Engineer: The target is a GIY-YIG domain-containing protein from Fibrobacter.

Target sequence: MNNNYYVYILTNKYKTVFYTGVTNDLYRRTLEHKMKVNDGFSEKYNADCLVYYELFFNITDAIKREERLKRWKRKWKMELIEKFNPQWKDLFEEIGDACSVAGMTV

Starting nanobody, numbered sequentially like the target: QVQLQESGGGLVQPGGSLRLSCAASGTFRFKGLLGWYRQAPGKERELVASINRVGIAKYAESVEGRFTISRDNVKNTLYLQMNSLKPEDTAMYYCRDFIRNSWGQGTQVTVSS

Folding the sequences together gives this model.
């Protein structure tokens, strides 16, 4: 079986909201969060920027990590993200560039 | 178009070592999470090692302590150093760019006495 599990963190533009989750399809899950923002929810408070992800070989380790990260203080989450993604880029843009190859979409 | 190409496989005795390489064609640059998978005949393809955008690696239990994944962002190349090879490591080895969901063609590793 495929053992690709991701623990990920989303944030909003102002870094005031952090959402932590687990998924086996990082691209699709992040896109789902972005589509919910586009459905008229307040953009200020919706976390749709992918700022961190971590791969795990099994679901149990991913769930343990997710639970630990959810309990972390905001300061600790920000330090983790700054080590991983110091420019606070929306990492979905890297995936989006690859997925938008013109020959594949038509 | 993006193509990933593995190299460095071969036939080796138990206890031996091999170093696999994975290169991308054209202007394609590795940007994020990368990994090595392997597939033995009749088995499902399995992840053996990964390395993230900042160089932190993770390993399957079956290879931890024996395999080392690394990346060279200047050369745009992914490596897998395989030491203390065992017959159960015999498989086709594939590199993967997780973010773009891109795979290589594979390189055969055969460990036999």
């Amino acid at each position: 079986m495929n053992n690709n599990y991701y623990v990920y963190i989303l944030t909003n533009k102002y870094k005031t909201v952090f959402y932590t989750g687990v998924t086996n399809d990082l691209y699709r899950r992040t896109l789902e969060h972005k589509m919910k923002v586009n459905d008229g929810f307040s953009e200020k408070y919706n976390a749709d920027c992918l700022v961190y992800y971590e791969l795990f070989f099994n679901i149990t380790d991913a769930i343990k990590r997710e639970e630990r990260l959810k309990r972390w203080k905001r300061k600790w989450k920000m330090e983790l993200i700054e080590k991983f993604n110091p420019q606070w880029k929306d990492l979905f843009e890297e995936i989006g560039d690859a997925c938008s190859v013109a020959g594949m979409t038509v | 178009q993006v193509q990933l190409q593995e190299s460095g496989g071969g036939l080796v005795q138990p206890g031996g070592s091999l170093r696999l390489s994975c290169a991308a064609s054209g202007t394609f640059r590795f940007k994020g999470l990368l990994g090595w998978y392997r597939q033995a005949p009749g088995k499902e393809r399995e992840l053996v090692a990964s390395i993230n955008r900042v160089g932190i690696a993770k390993y399957a239990e079956s290879v931890e302590g024996r395999f080392t994944i690394s990346r060279d962002n200047v050369k745009n190349t992914l490596y897998l150093q395989m030491n203390s090879l065992k017959p159960e490591d015999t498989a086709m080895y594939y590199c993967r760019d997780f973010i773009r969901n891109s795979w290589g063609q594979g390189t055969q590793v055969t460990v036999s006495s």

The structures and binding effects are all computed estimates that experiments would have to confirm.

The first design pairs V54E with R96L in the binder. V54 in CDR2 rests on target F84, and R96 in CDR3 grazes target N4. Is this likely to hurt the interaction?

Analyst: Yes, predicted binding falls sharply, and no reliable pose emerges. A charge may sit badly against the F84 ring, but either replacement could be responsible. The start remains the parent sequence, the best so far, on which the next design builds.

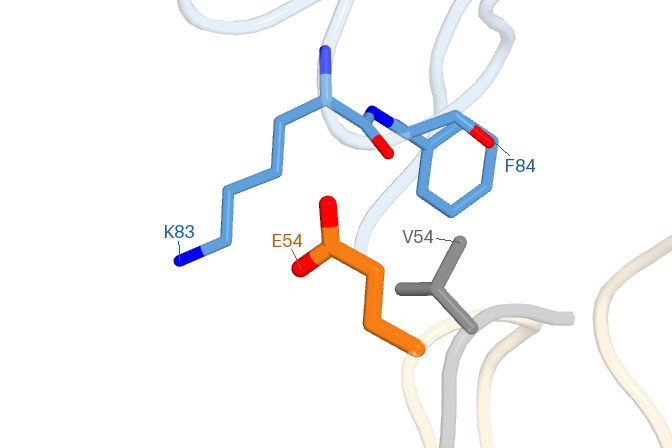
V54E near target K83 and F84, with the old side chain gray, the new one orange and target residues blue. Each close-up shows one of several predicted models, with close polar atoms joined by dashes; the text counts only contacts that most of the models share.

Engineer: Binder L33 in CDR1 lies against target Y6, Y53 and L55. What's the likely effect of L33K?

Analyst: Likely a large loss in binding, again without a credible pose. Lysine would probably pay heavily to bury its charge in that hydrophobic patch. Leucine stays.

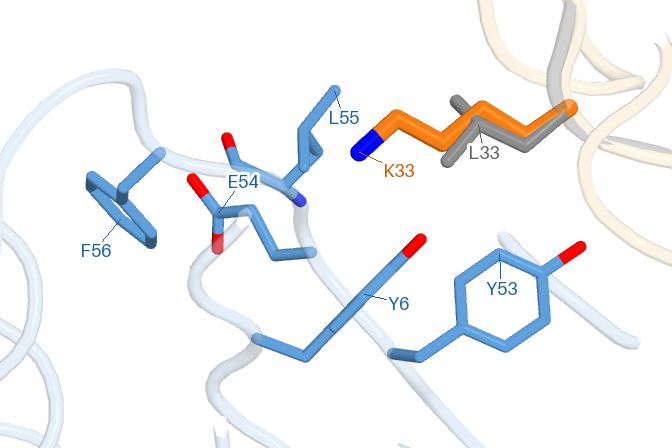
L33K laid onto the earlier design's pose, near target Y6, Y53 and L55.

Engineer: Binder I56 in CDR2 has no stable contact, while I99 in CDR3 meets target E94 and I95. After I56E and I99L, does the binder attach better?

Analyst: Yes, it is predicted to, and both enter the parent sequence. L99 contacts target Y53 and I95, while E56 finds no steady partner. Binder R53 gains target L91, and binder K58 stops packing against target E54. Leucine may fit better, though this pair cannot separate the credit.

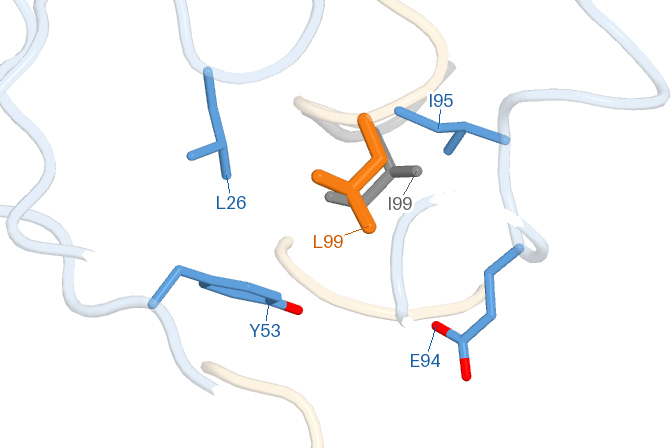
I99L with target L26, Y53, E94 and I95.

Engineer: Binder F98 in CDR3 leans on target L55. Up, down or flat for F98I?

Analyst: Up, in the prediction. I98 keeps that contact, and neighboring L99 now reaches target Y6 and L26, although binder L33 loses Y6 and binder K58 trades packing on target F57 for E54. The smaller side chain may let the loop settle closer. F98I joins the parent sequence.

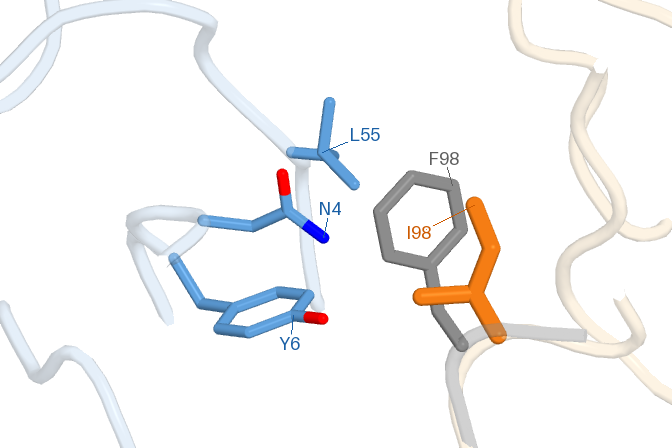
F98I with target N4, Y6 and L55.

Engineer: Binder N52 in CDR2 sits against target F84. Is N52D likely to hurt?

Analyst: No, the interaction probably stays the same. Aspartate is similar in shape and keeps the contact, so size may matter more than charge here. The parent sequence keeps N52.

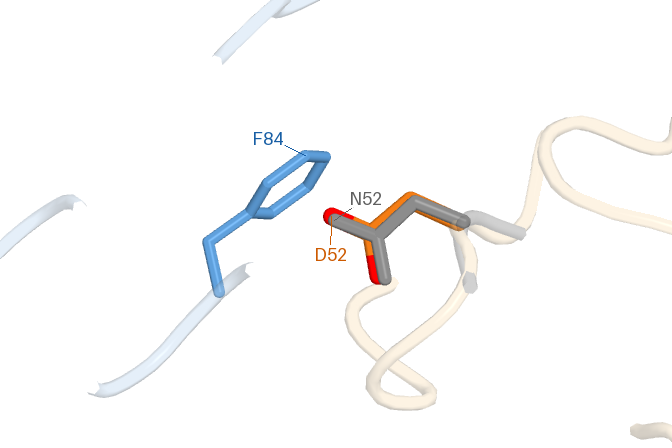
N52D beside target F84.

Engineer: Binder R96 only brushes target N4. What should R96Y do?

Analyst: Likely weaken binding, so arginine stays. Y96 makes no lasting contact. Binder K58 regains target F57, but binder I98 loses target L55 and binder L99 loses target L26. The ring may disturb how CDR3 sits.

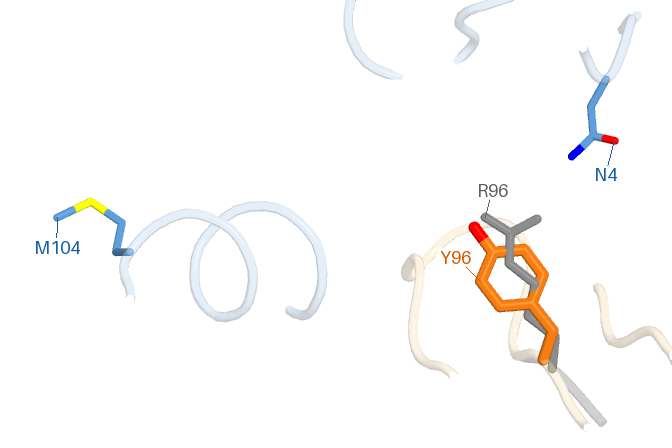
R96Y with target N4 and M104.

Engineer: Binder S50 in CDR2 grazes target L55, which binder I98 packs against. Does the binder attach better with S50R and I98D?

Analyst: No, it is predicted to attach far less well, with no dependable pose. Both put charges near a hydrophobic residue, a plausible cause, though their shares are unknown. Neither is kept.

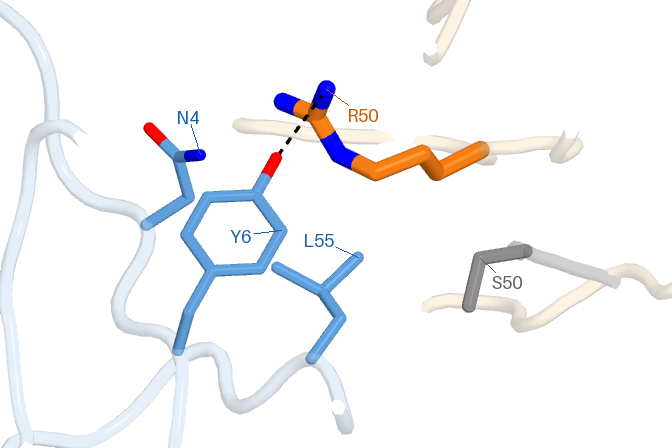
S50R with target N4, Y6 and L55.

Engineer: Binder L33 now rests on target L55. Up, down or flat for L33E?

Analyst: Down, as modelled, so it is dropped. E33 still touches L55, but binder E44 loses its hydrogen bond to the target M1 backbone, binder L47 leaves L55, and binder K58 stops packing on target E54. This patch seems to dislike either charge.

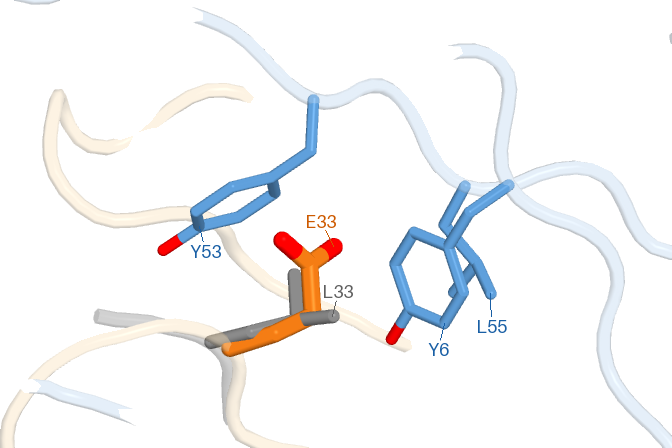
L33E with target Y6, Y53 and L55.

Engineer: Binder R53 in CDR2 packs against target F84 and L91, hydrogen-bonds to the F84 backbone and forms a salt bridge with target E94. Is R53S likely to hurt?

Analyst: Yes, it likely does. Serine only skims F84, and binder I98 loses target L55. Arginine's long stem and charged tip apparently do jobs that serine cannot, so R53 stays.

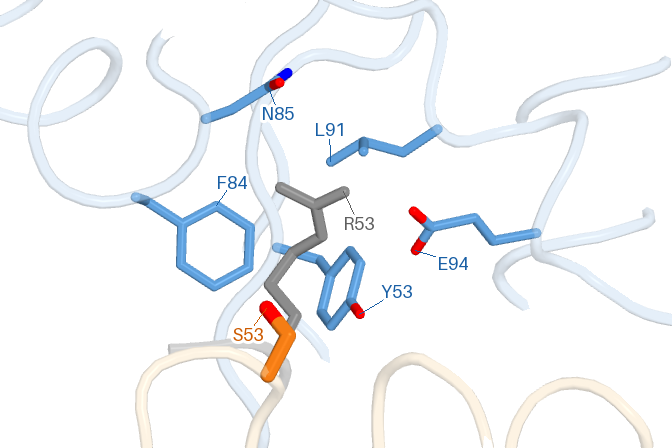
R53S with target F84, L91 and E94.

Engineer: Binder L99 nestles among target Y6, L26, Y53 and I95. What's the likely effect of returning to isoleucine with L99I?

Analyst: A large predicted loss. Of those four, I99 keeps only I95, and binder L47 and I98 both leave target L55. Isoleucine branches nearer the backbone and probably cannot reach as deeply, despite being equally hydrophobic. Leucine stays.

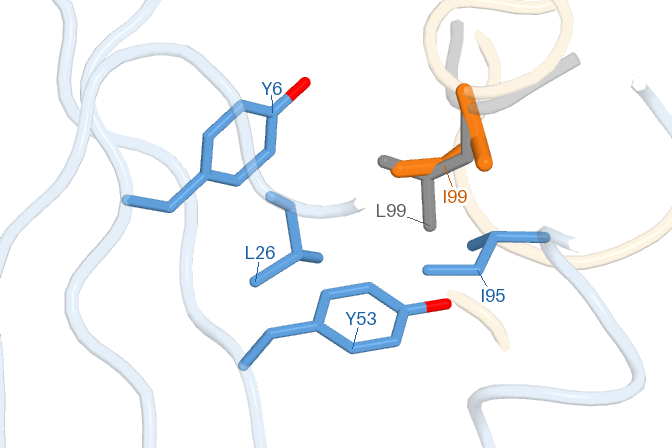
L99I with target Y6, L26, Y53 and I95.

Engineer: Binder Y59 in CDR2 lightly touches target F57. Does Y59F make it attach better?

Analyst: No, about as before in the prediction. The light touch persists, though binder E44 loses its bond to target M1. The hydroxyl seems dispensable, but the parent sequence is unchanged.

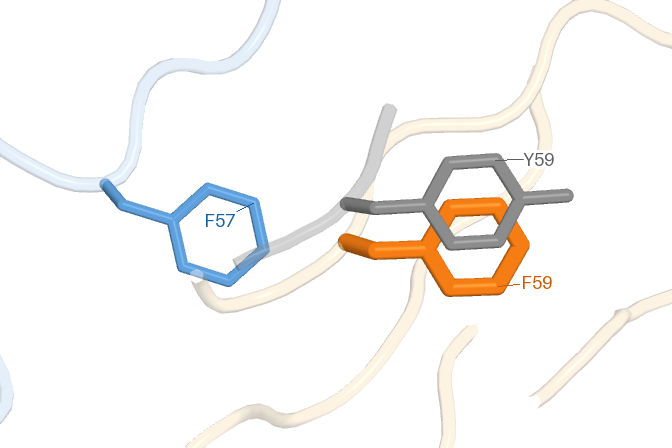
Y59F beside target F57.

Engineer: Binder K58 in CDR2 packs and forms a salt bridge with target E54, and hydrogen-bonds to the target L55 backbone. Binder R100 in CDR3 rests on target A98. Up, down or flat for K58R with R100L?

Analyst: Down, by the computed estimate. R58 keeps both polar links and packs on target F56 and F57, while L100 meets target I95. However, the binder's E44 bond to target M1 and I98 contact with target L55 disappear. The contacts don't single out a cause, and neither replacement is kept.

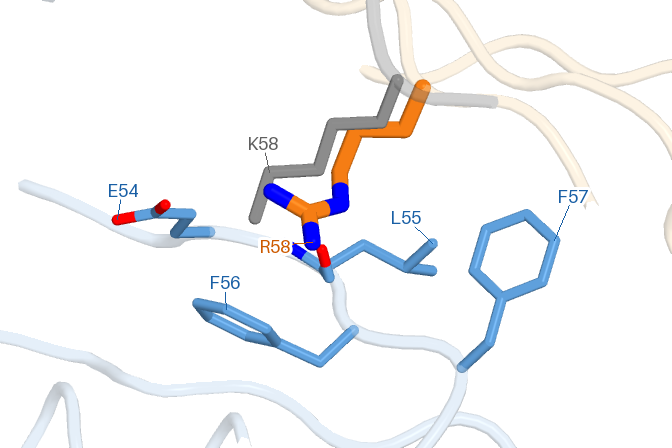
K58R with target E54, L55, F56 and F57.

Engineer: Back at binder L33, on target L55, is L33P likely to hurt?

Analyst: Yes, predicted binding drops steeply. Proline touches target Y53 and L55, but the pose shifts, and framework residues Y37, E44 and L47 lose target N4, M1 and L55 respectively. Its rigid ring may distort the backbone. L33 stays.

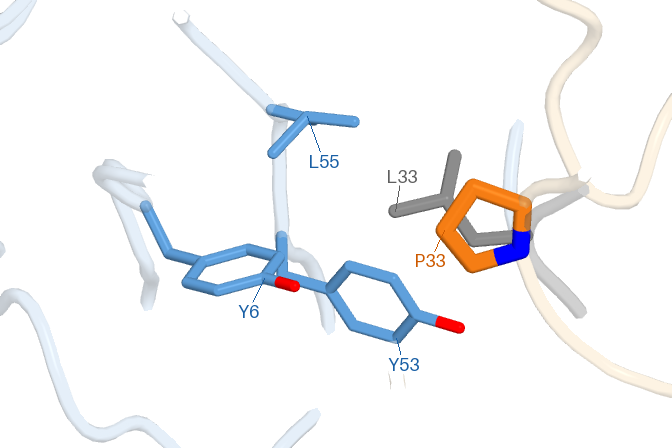
L33P with target Y6, Y53 and L55.

Engineer: Binder R100 lies on target A98. What's the likely effect of R100V alone?

Analyst: Likely no real change, so it is not adopted. Valine skims target E94, D97 and A98, suggesting that arginine's charge is inessential. Binder I98 loses target L55 here too, so that loss alone need not be costly.

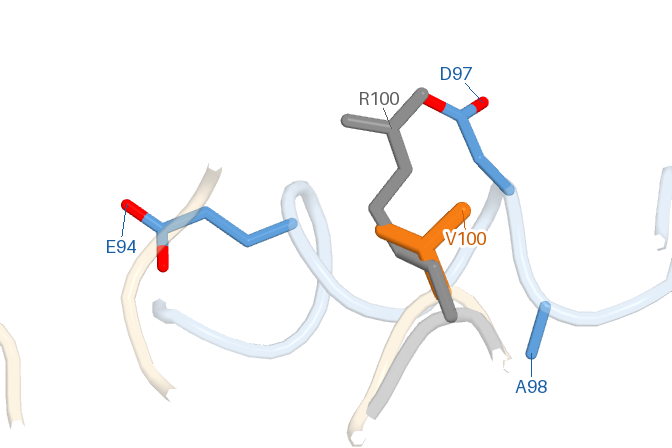
R100V with target E94, D97 and A98.

Engineer: Binder N101 in CDR3 has no steady partner. Does N101S improve attachment?

Analyst: Yes, the prediction improves. S101 hydrogen-bonds to target D97 through both backbone and side chain, while binder Y37 loses its bond to target N4. The short hydroxyl side chain probably lets the loop approach the aspartate closely. N101S enters the parent sequence.

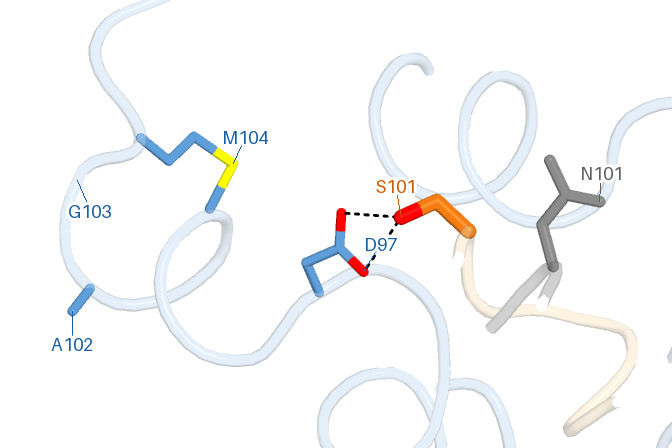
N101S with target D97, A102, G103 and M104.

Engineer: Binder G32 in CDR1 grazes target Y53 and E94. Up, down or flat for G32P?

Analyst: Far down, as predicted. Proline packs against E94 and the binder Y37 bond returns, but binder L99 loses target L26 and Y53, plus a backbone hydrogen bond with target G96. Glycine's smallness or flexibility may let CDR3 seat itself, and it stays.

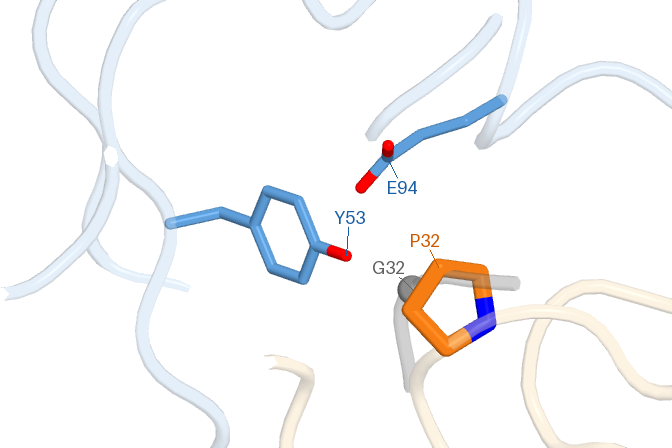
G32P with target Y53 and E94.

Engineer: Binder K58 holds its links to target E54 and L55, and binder R100 now lies on target G96. Are K58F and R100Y together likely to hurt?

Analyst: Yes, a large loss is expected, and both are dropped. F58 has no stable contact, Y100 rests on target D97, and binder L99 loses its bond to G96. Phenylalanine cannot supply lysine's polar links, though the tyrosine may also contribute.

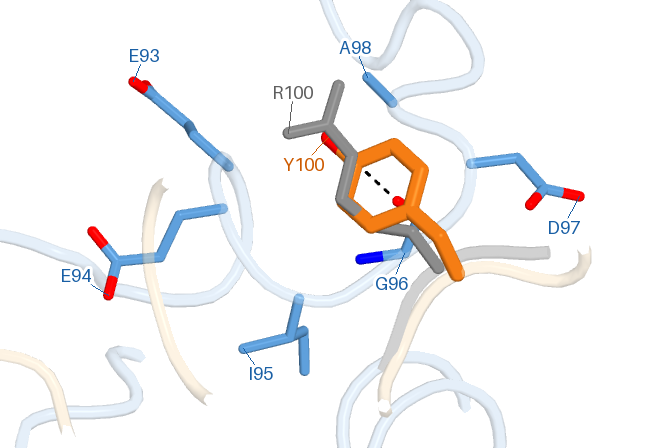
R100Y with target E93 through A98.

Engineer: Binder S50 and Y59 just brush target L55 and F57, respectively. What's the likely effect of S50D with Y59D?

Analyst: Likely a large loss. Neither aspartate finds a steady partner, the pose moves, binder L33 loses target Y53, and binder K58 loses its salt bridge with target E54. Added negative charge may suit this hydrophobic and acidic surface poorly. Neither is kept.

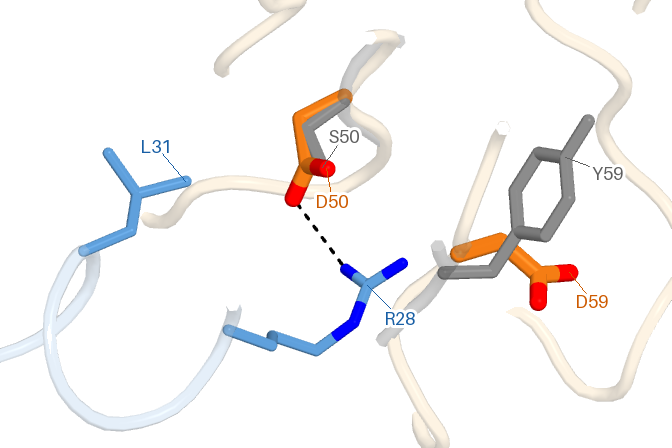
S50D and Y59D, with the old binder laid onto the new pose and target R28 and L31 drawn.

Engineer: Which design comes out best, and what does this target want?

Analyst: The best carries I56E, F98I, I99L and N101S. It is predicted to bind far better than the start, with a confidently modelled interface.

Final sequence: QVQLQESGGGLVQPGGSLRLSCAASGTFRFKGLLGWYRQAPGKERELVASINRVGEAKYAESVEGRFTISRDNVKNTLYLQMNSLKPEDTAMYYCRDILRSSWGQGTQVTVSS

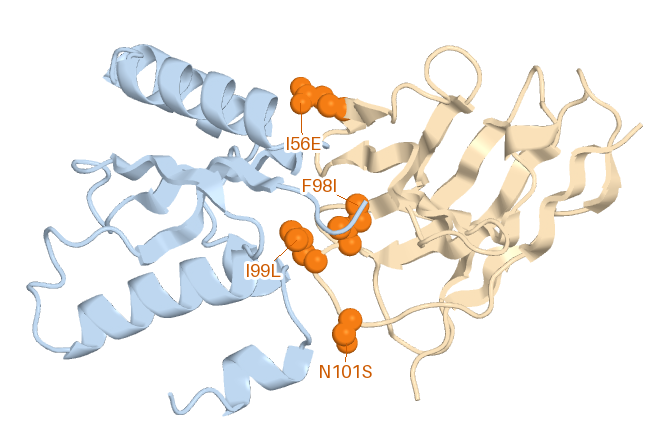
The final complex, with the target pale blue, the binder pale orange and side chains that differ from the start as orange spheres.

The predictions favor well-fitting hydrophobic side chains at the center. Binder L33, L47 and I98 cover target L55, and binder L99 reaches target Y6, L26, Y53 and I95. Shape matters, with isoleucine preferred over phenylalanine at 98 and leucine over isoleucine at 99.

Around that center, they favor specific polar partners: binder R53 for target F84 and E94, binder K58 for target E54 and the L55 backbone, and binder S101 for target D97. Binder N52 and V54 also cover F84. Binder E56 forms a salt bridge with target K83 in the final model, though its contribution is never isolated.

The binder tolerates D52, F59 and V100 without predicted gain. The predictions argue against charge at 33, proline at 32 or 33, serine at 53 and tyrosine at 96. Charges at 50, 54, 59 or 98 and a ring at 58 also look risky, though that evidence comes only from paired replacements.